The target was Enterocin A Immunity, from Ligilactobacillus.

Target sequence: MSDKQELVLALERFDKACQNDYVNDTVNKTAVSLKKNENAAQEAKWAYQRLNQTMLAEHLKLDDEAKTALATIKKIAESDGALGGLNTFNATNVW

Starting antibody Fv (each chain numbered sequentially, with heavy and light residues prefixed H: and L: and target residues unprefixed): VH: EVQLVQSGAEVKKPGESLKISCKGSGYTDPLTSIGWVRQMPGKGLEWMGIIRLEYSLIRYSPSFQGQVTISADKSITTAYLQWSSLKASDTAMYYCARYNLLDTDDDSLLWGQGTLVTVSS VL: DIVMTQTPLSSPVTLGQPASISCRSSQSPLYDDADDVFSWLQQRPGQPPRLLIYEASNRASGVPDRFSGSGAGTDFTLKISRVEAEDVGVYYCMQSDLSPWTFGGGTKVEIK

Computed backbone of the complex, before any changes:
Amino acid sequence: MSDKQELVLALERFDKACQNDYVNDTVNKTAVSLKKNENAAQEAKWAYQRLNQTMLAEHLKLDDEAKTALATIKKIAESDGALGGLNTFNATNVW
Amino acid sequence: EVQLVQSGAEVKKPGESLKISCKGSGYTDPLTSIGWVRQMPGKGLEWMGIIRLEYSLIRYSPSFQGQVTISADKSITTAYLQWSSLKASDTAMYYCARYNLLDTDDDSLLWGQGTLVTVSS
Amino acid sequence: DIVMTQTPLSSPVTLGQPASISCRSSQSPLYDDADDVFSWLQQRPGQPPRLLIYEASNRASGVPDRFSGSGAGTDFTLKISRVEAEDVGVYYCMQSDLSPWTFGGGTKVEIK
Repeated sequence: MSDKQELVLALERFDKACQNDYVNDTVNKTAVSLKKNENAAQEAKWAYQRLNQTMLAEHLKLDDEAKTALATIKKIAESDGALGGLNTFNATNVW
Repeated sequence: EVQLVQSGAEVKKPGESLKISCKGSGYTDPLTSIGWVRQMPGKGLEWMGIIRLEYSLIRYSPSFQGQVTISADKSITTAYLQWSSLKASDTAMYYCARYNLLDTDDDSLLWGQGTLVTVSS
Repeated sequence: DIVMTQTPLSSPVTLGQPASISCRSSQSPLYDDADDVFSWLQQRPGQPPRLLIYEASNRASGVPDRFSGSGAGTDFTLKISRVEAEDVGVYYCMQSDLSPWTFGGGTKVEIK
């Protein structure tokens, strides 16, 4: 399974668990972007940041399925071995 | 090779229930989605909804929300479209279409042969 | 929801003459490149739809080169350079952005 396929599946798992329209919007936007972007780790970083913003804004409570899916998304986001800051509006993924 | 085979034509009366199927063959792909499309006699194509098979993630067109039920059995790569109580206005051809979220080539959108549903008293 | 508006609704054409079909979407898709999710379908009489053009301009396998697609953003065009008898049918534009699929209303191509 490619990193792109794994990312989309993790996003769908999170979407199913949360049943939130803004989460679904992130899944759709990420899938479209992945058609042209071979860098799955970069797309996962963007998606992870959007999901964190959504979780805060929508006060989402995550069950175990959602937590597992989010952990997979985070793992893919960190998988390229590069530890750089995202651009300034993605700084929450920088350590 | 991927093919979509739909269940056979149905003749029903108003008030009866119905469940039609769309079976994919030839392989399993975890990103497989099945969409359902209605075509009323002499009319255009109407998207009804989609199911993403891996986690049974379902989205309905607003016009069809609450009017039909989409479901799937991913172990046999089969999607279903279901009515609890048919109306004469449900008389139409129903197509399924297979879609892969990441494919952009000509096999990313494949159509079943259609299922004609006729509802008459 | 995105509304796809096709013109004309009917295109009677003399054999061997060109046909042109336009499709306009009410808004751009979610991301930068609308042509990645834009398609044309052909439905011959009594047959299911089939994919004709994908990504706005790429012919699907087995589609003759007399068919061409063009456009970007919200305005897309399908052209048939020389209409043949087998081209009779209804043509639909479609966007498949992962928000709801939407179809144009269809254009009937027929020989006059």

Nothing reported here was measured; every structure and every effect on binding is a computed prediction.

## Round 1: L:L98→V

The substitution L:L98→V left predicted affinity essentially unchanged, and the starting design remained the incumbent. In CDR-L3, the leucine had rested against N28, whereas the shorter valine made no lasting contact with the target. The leucine's contact therefore seemed dispensable, although new packing of H:L102 against A31 and L34 may have offset its loss.

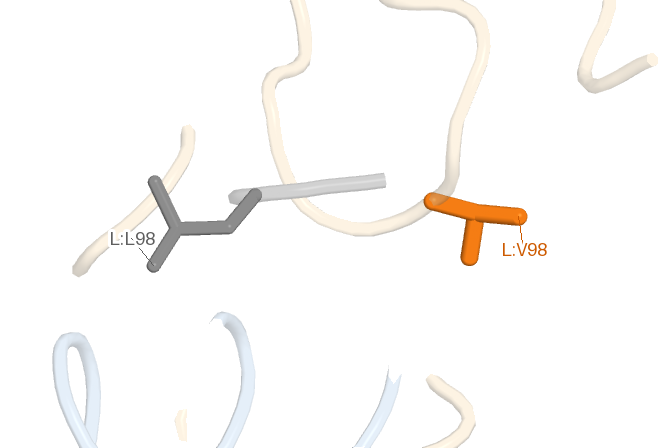
L:L98→V, with the old binder superposed on the new pose, the old side chain in gray and the new in orange; target residues, blue in close-ups, are too distant to appear here. Throughout, dashed lines are the polar contacts of just the one model drawn; the description keeps to bonds found in a majority of the models.

## Round 2: H:R52→Q, H:Y55→D, H:L57→I, L:L98→H

Together, H:R52→Q, H:Y55→D, H:L57→I and L:L98→H were strongly disfavored by the calculation and were discarded. No reliable binding pose emerged. In the incumbent's CDR-H2, H:R52 formed a salt bridge with E12, H:Y55 lay against L9 and R13, and H:L57 covered E12, D15 and K16. Removing a positive charge and adding a negative one near these acidic target residues may have been costly, but no single substitution could be blamed.

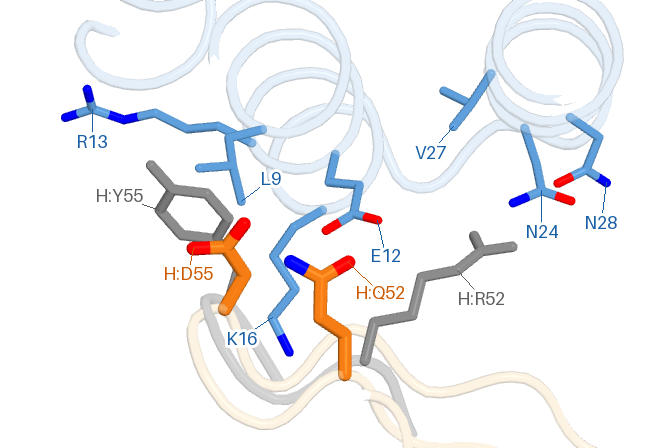
H:R52→Q and H:Y55→D superposed on the incumbent's pose, with target residues including L9, E12, R13 and K16.

## Round 3: L:L98→F

The calculation was indifferent to L:L98→F, so the incumbent stood. Like valine, phenylalanine gave up the contact with N28 and found no stable replacement. With both a smaller and a larger hydrophobic residue tolerated, this position appeared to contribute little.

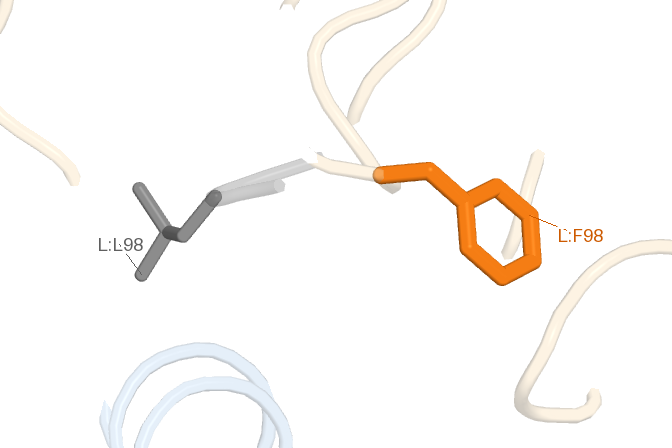
L:L98→F, with the old binder superposed on the new pose and no target residue near enough to draw.

## Round 4: L:D36→A

Predicted affinity increased greatly with L:D36→A, and this variant became the incumbent. The CDR-L1 aspartate had formed a salt bridge with K36; alanine instead packed against both K35 and K36. The neighboring L:D35 took over the salt bridge, while H:L101 gained a backbone hydrogen bond to K35 and H:L102 reached L34. A small, neutral side chain probably let the loops settle against this stretch of helix without sacrificing the charge pair.

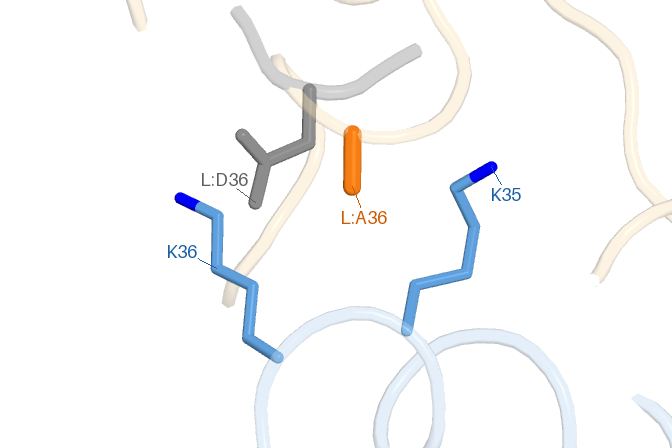
L:D36→A with target residues K35 and K36.

## Round 5: H:L31→W

With H:L31→W the modelled interface deteriorated sharply, and leucine was retained. This CDR-H1 residue had fitted against Q5, V8 and L9, on adjacent turns of a target helix. The tryptophan variant could not be placed with confidence, suggesting that the site had no room for an indole ring.

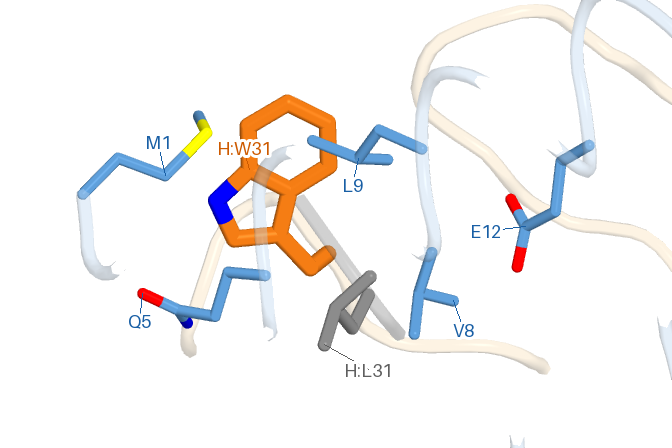
H:L31→W overlaid on the incumbent's pose, with M1, Q5, V8, L9 and E12 of the target.

## Round 6: L:V37→Y

L:V37→Y caused a large decrease in predicted affinity and was not kept. The valine, in CDR-L1, had made a hydrophobic contact with V32, and its replacement left the binding mode uncertain. Tyrosine was presumably too bulky for such a close meeting of small side chains.

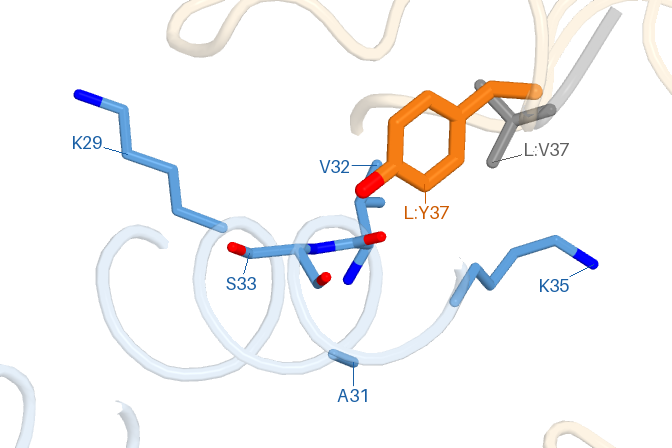
L:V37→Y overlaid on the incumbent's pose, with K29, A31, V32, S33 and K35 of the target.

## Round 7: H:D29→N

H:D29→N was neither favored nor disfavored, leaving the incumbent in place. Aspartate and asparagine each only grazed Q5 from CDR-H1. Because the two are similar in shape, the result suggested that the negative charge mattered little here.

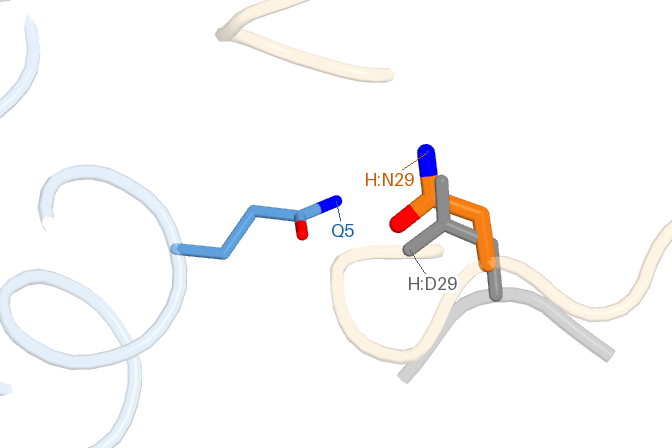
H:D29→N with target residue Q5.

## Round 8: H:L102→A

The calculation strongly disfavored H:L102→A, which was dropped. From CDR-H3, the leucine had spanned K4, Q5 and L34, linking parts of the target far apart in sequence. The alanine variant gave no dependable pose, probably because a methyl group could not fill that space.

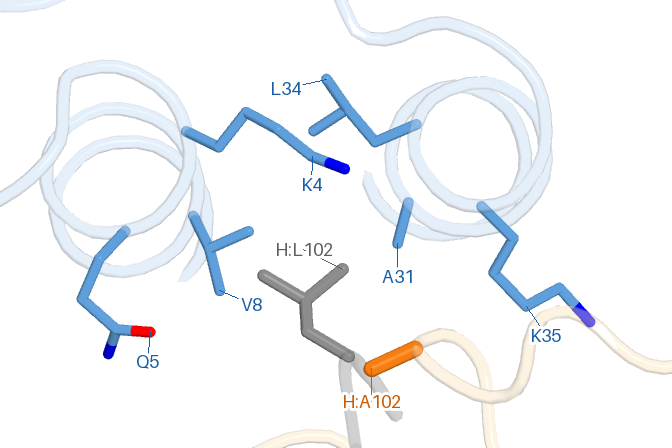
H:L102→A with target residues K4, Q5, V8, A31, L34 and K35.

## Round 9: L:D97→L

The modelled interface improved with L:D97→L, which was carried forward. Both residues packed against N28 from CDR-L3, but leucine could do so without the cost of stripping water from a charge, a plausible source of the gain. The heavy chain also adjusted: H:D29 formed a hydrogen bond to Q5, H:P30 moved from L9 to M1 and Q5, and H:Y55 released R13 and K16.

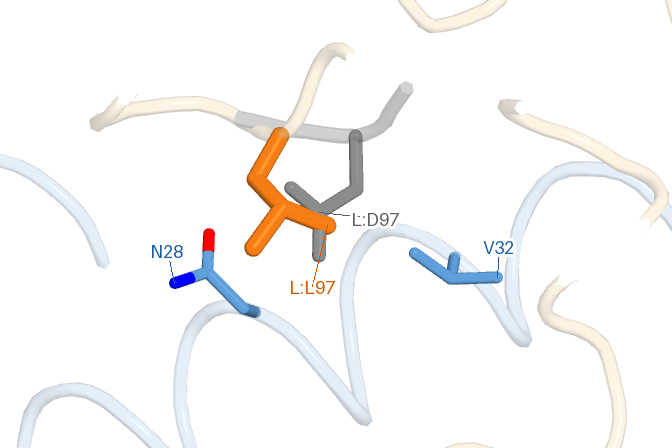
L:D97→L with target residues N28 and V32.

## Round 10: L:F38→L

After L:F38→L, predicted affinity decreased steeply, so phenylalanine stayed. Neither residue touched the target consistently, yet the binder shifted and H:L57 lost its packing on E12. Direct contacts did not explain the result; the aromatic ring may have supported CDR-L1 or neighboring loops from within the antibody.

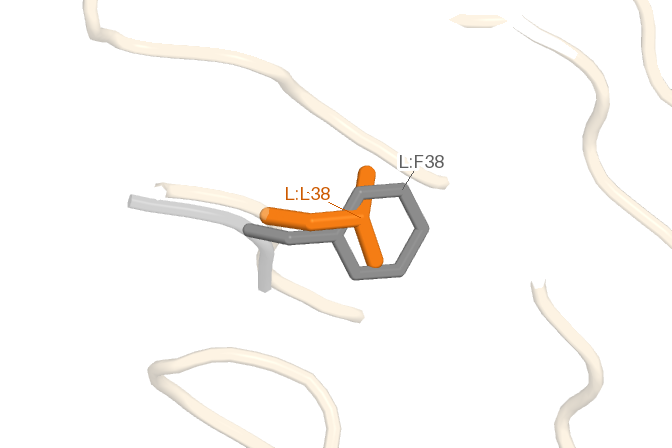
L:F38→L, with the old binder superposed on the new pose and no target residue within drawing range.

## Round 11: H:D29→H, H:P30→F, H:Y55→L, L:Y31→N

Combining H:D29→H, H:P30→F, H:Y55→L and L:Y31→N made the modelled interface deteriorate severely, and the incumbent was kept. In a displaced pose, H:H29 lacked the hydrogen bond to Q5, H:F30 touched Q5 but not M1, and L:N31 lost the tyrosine's packing against N28 and K29. Although H:L55 engaged L9, E12, R13 and K16, the unaltered H:L31 came away from Q5 and L9. Disruption of CDR-H1, perhaps through loss of its rigid proline, was one possible cause.

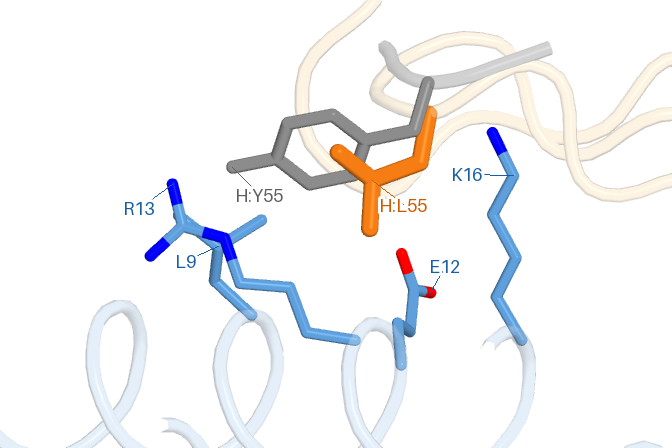
H:Y55→L with target residues L9, E12, R13 and K16, the old binder superposed on the new pose.

## Round 12: H:R59→F, L:D33→Y, L:D35→E, L:S99→M

The set H:R59→F, L:D33→Y, L:D35→E and L:S99→M was disfavored by the calculation and was not adopted. It removed the salt bridges from H:R59 to D15 and from L:D33 and L:D35 to K36, along with the backbone hydrogen bonding between L:S99 and N24 and N28. New packing, by H:F59 on N24 and by L:Y33 on K29, V32 and S33, apparently did not repay these polar losses. Even L:E35, which kept its charge, no longer paired with K36.

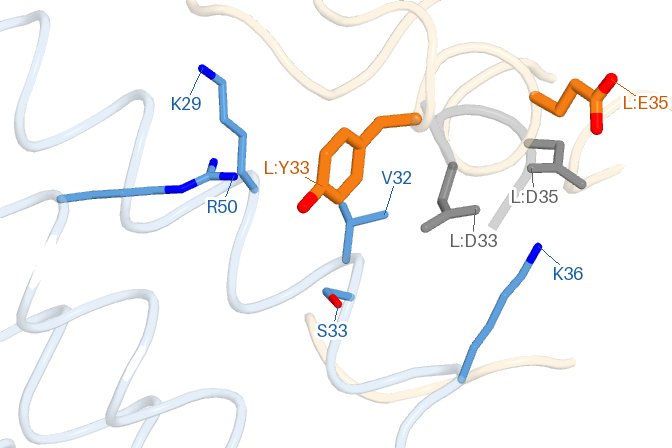
L:D33→Y and L:D35→E with target residues K29, V32, S33, K36 and R50.

## Round 13: H:R52→H, H:L101→V, L:P29→S, L:Y31→L

With H:R52→H, H:L101→V, L:P29→S and L:Y31→L, predicted affinity increased, and all four entered the incumbent. H:H52 replaced the salt bridge to E12 with a hydrogen bond. H:V101 packed against A31 and V32 rather than A31 and K35, while preserving the backbone hydrogen bond to K35. Neither new light-chain residue held a steady target contact, but H:Y55 regained R13 and K16. Compact side chains may have fitted the helical surface more closely, though the individual contributions could not be separated.

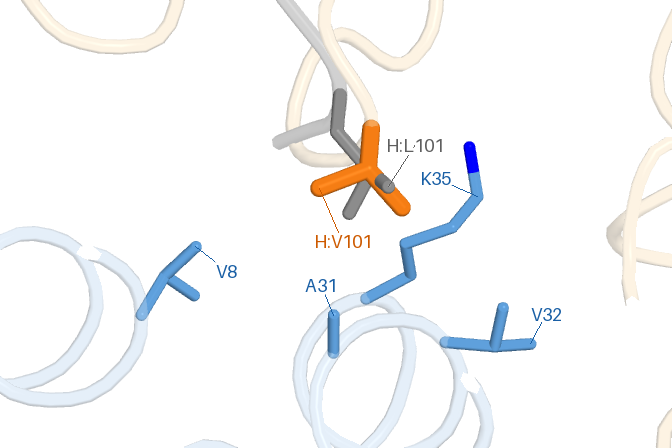
H:L101→V with target residues V8, A31, V32 and K35.

## Round 14: H:H52→R, H:Y55→D, L:D33→T, L:A36→Q

A variant bearing H:H52→R, H:Y55→D, L:D33→T and L:A36→Q showed a large decrease in predicted affinity and was set aside. Its orientation on the target was unresolved. As in round 2, aspartate replaced the tyrosine lying against L9 and R13, possibly bringing a repulsive charge near E12. Glutamine may also have crowded the site beside K35 and K36 where alanine had helped. Neither effect was tested alone.

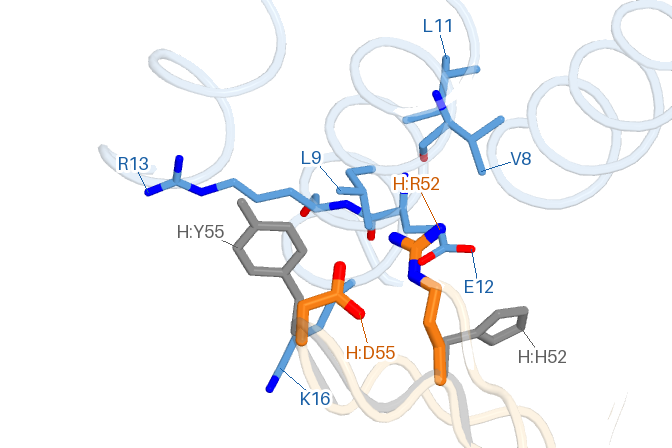
H:H52→R and H:Y55→D superposed on the incumbent's pose, with target residues including L9, E12, R13 and K16.

## Round 15: L:L97→M

Predicted affinity held roughly steady with L:L97→M, and leucine remained. By this stage L:L97 lay against K29 and V32; methionine kept V32 and exchanged K29 for N28. The site thus seemed to accept either nonpolar side chain of this size.

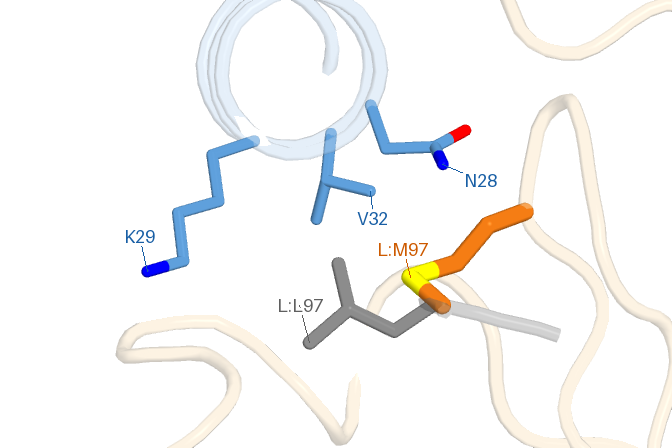
L:L97→M with target residues N28, K29 and V32.

## Round 16: H:L102→Q

H:L102→Q led to a marked deterioration of the modelled interface and was rejected. Leucine had nestled among K4, Q5, V8 and L34, whereas glutamine yielded no credible complex. Since glutamine has comparable bulk, the likely difficulty was placing a polar amide against V8 and L34.

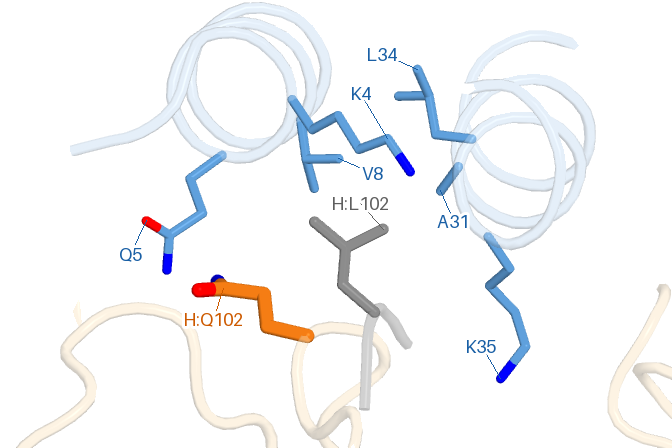
H:L102→Q overlaid on the incumbent's pose, with target residues including K4, Q5, V8 and L34.

## Round 17: H:L102→H

H:L102→H was heavily disfavored by the calculation, and the incumbent was unchanged. The binder again lacked a well-defined pose. A flat, polar ring probably matched the surface around V8 and L34 poorly. Taken with alanine and glutamine, histidine suggested that this position needed both sufficient size and hydrophobic character.

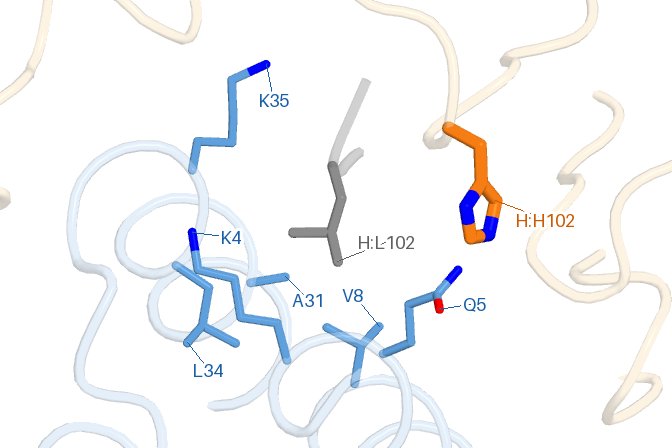
H:L102→H overlaid on the incumbent's pose, with target residues including K4, Q5, V8 and L34.

## Round 18: H:L31→Y, H:R59→H, L:D35→W, L:V37→L

When H:L31→Y, H:R59→H, L:D35→W and L:V37→L were combined, predicted affinity decreased greatly, and none was retained. No trustworthy pose was obtained. The replaced H:R59 and L:D35 had formed salt bridges with D21 and K36, respectively, while H:L31 had packed against Q5, V8 and L9, and L:V37 against V32. Lost charge pairing and crowding of the kind inferred in rounds 5 and 6 could both have contributed.

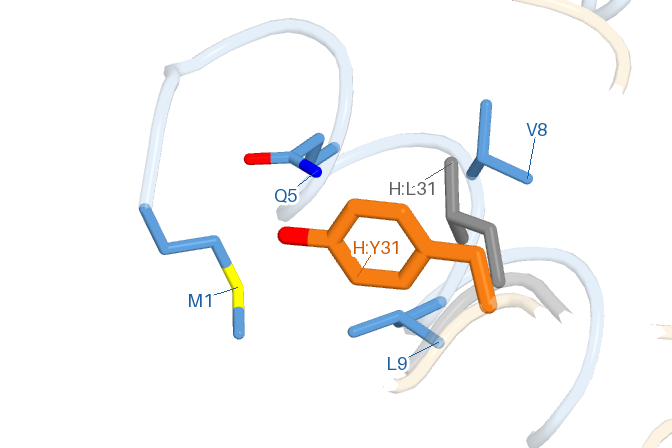
H:L31→Y superposed on the incumbent's pose, with target residues M1, Q5, V8 and L9.

## The final design and the target's preferences

The best design overall was the incumbent from round 13, carrying H:R52→H, H:L101→V, L:P29→S, L:Y31→L, L:D36→A and L:D97→L. The calculation strongly favored it over the start, and its interface was predicted with confidence.

Final sequence: VH: EVQLVQSGAEVKKPGESLKISCKGSGYTDPLTSIGWVRQMPGKGLEWMGIIHLEYSLIRYSPSFQGQVTISADKSITTAYLQWSSLKASDTAMYYCARYNVLDTDDDSLLWGQGTLVTVSS VL: DIVMTQTPLSSPVTLGQPASISCRSSQSSLLDDADAVFSWLQQRPGQPPRLLIYEASNRASGVPDRFSGSGAGTDFTLKISRVEAEDVGVYYCMQSLLSPWTFGGGTKVEIK

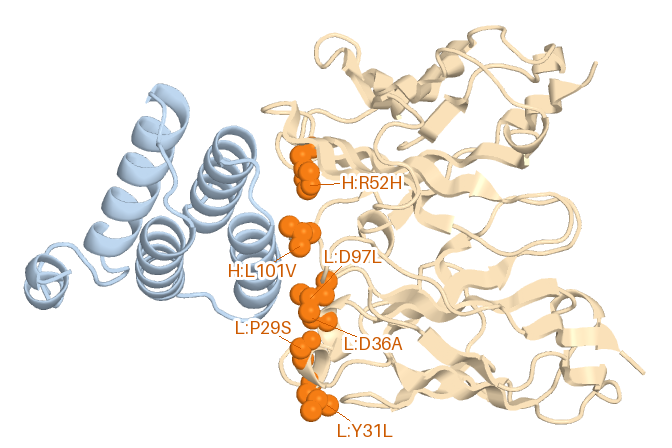
The final complex, with the target in pale blue, the binder in pale orange and side chains that differ from the start as orange spheres.

The predictions favored moderately sized aliphatic side chains against the target's helices. The clearest cases were H:L102 among K4, Q5, V8 and L34, H:L31 against Q5, V8 and L9, and L:V37 against V32. Alanine was much preferred to aspartate at L:36, and leucine was preferred to aspartate at L:97, where methionine served about equally well.

Around this packing, the favored model paired H:H52 with E12, H:R59 with D21, L:E55 with K35 and L:D35 with K36. It also set H:Y55 against L9 and R13, and H:V101 against A31 and V32, although none of these residues was varied alone. H:29 and L:98 tolerated the single substitutions tried.

The predictions argued against large aromatic residues at H:31 and L:37, small or polar residues at H:102, and leucine in place of L:F38, despite that residue's lack of steady target contact. Less directly, since the evidence came from combined substitutions, they favored avoiding aspartate at H:55 and preserving the salt bridges made by H:R59 and L:D35.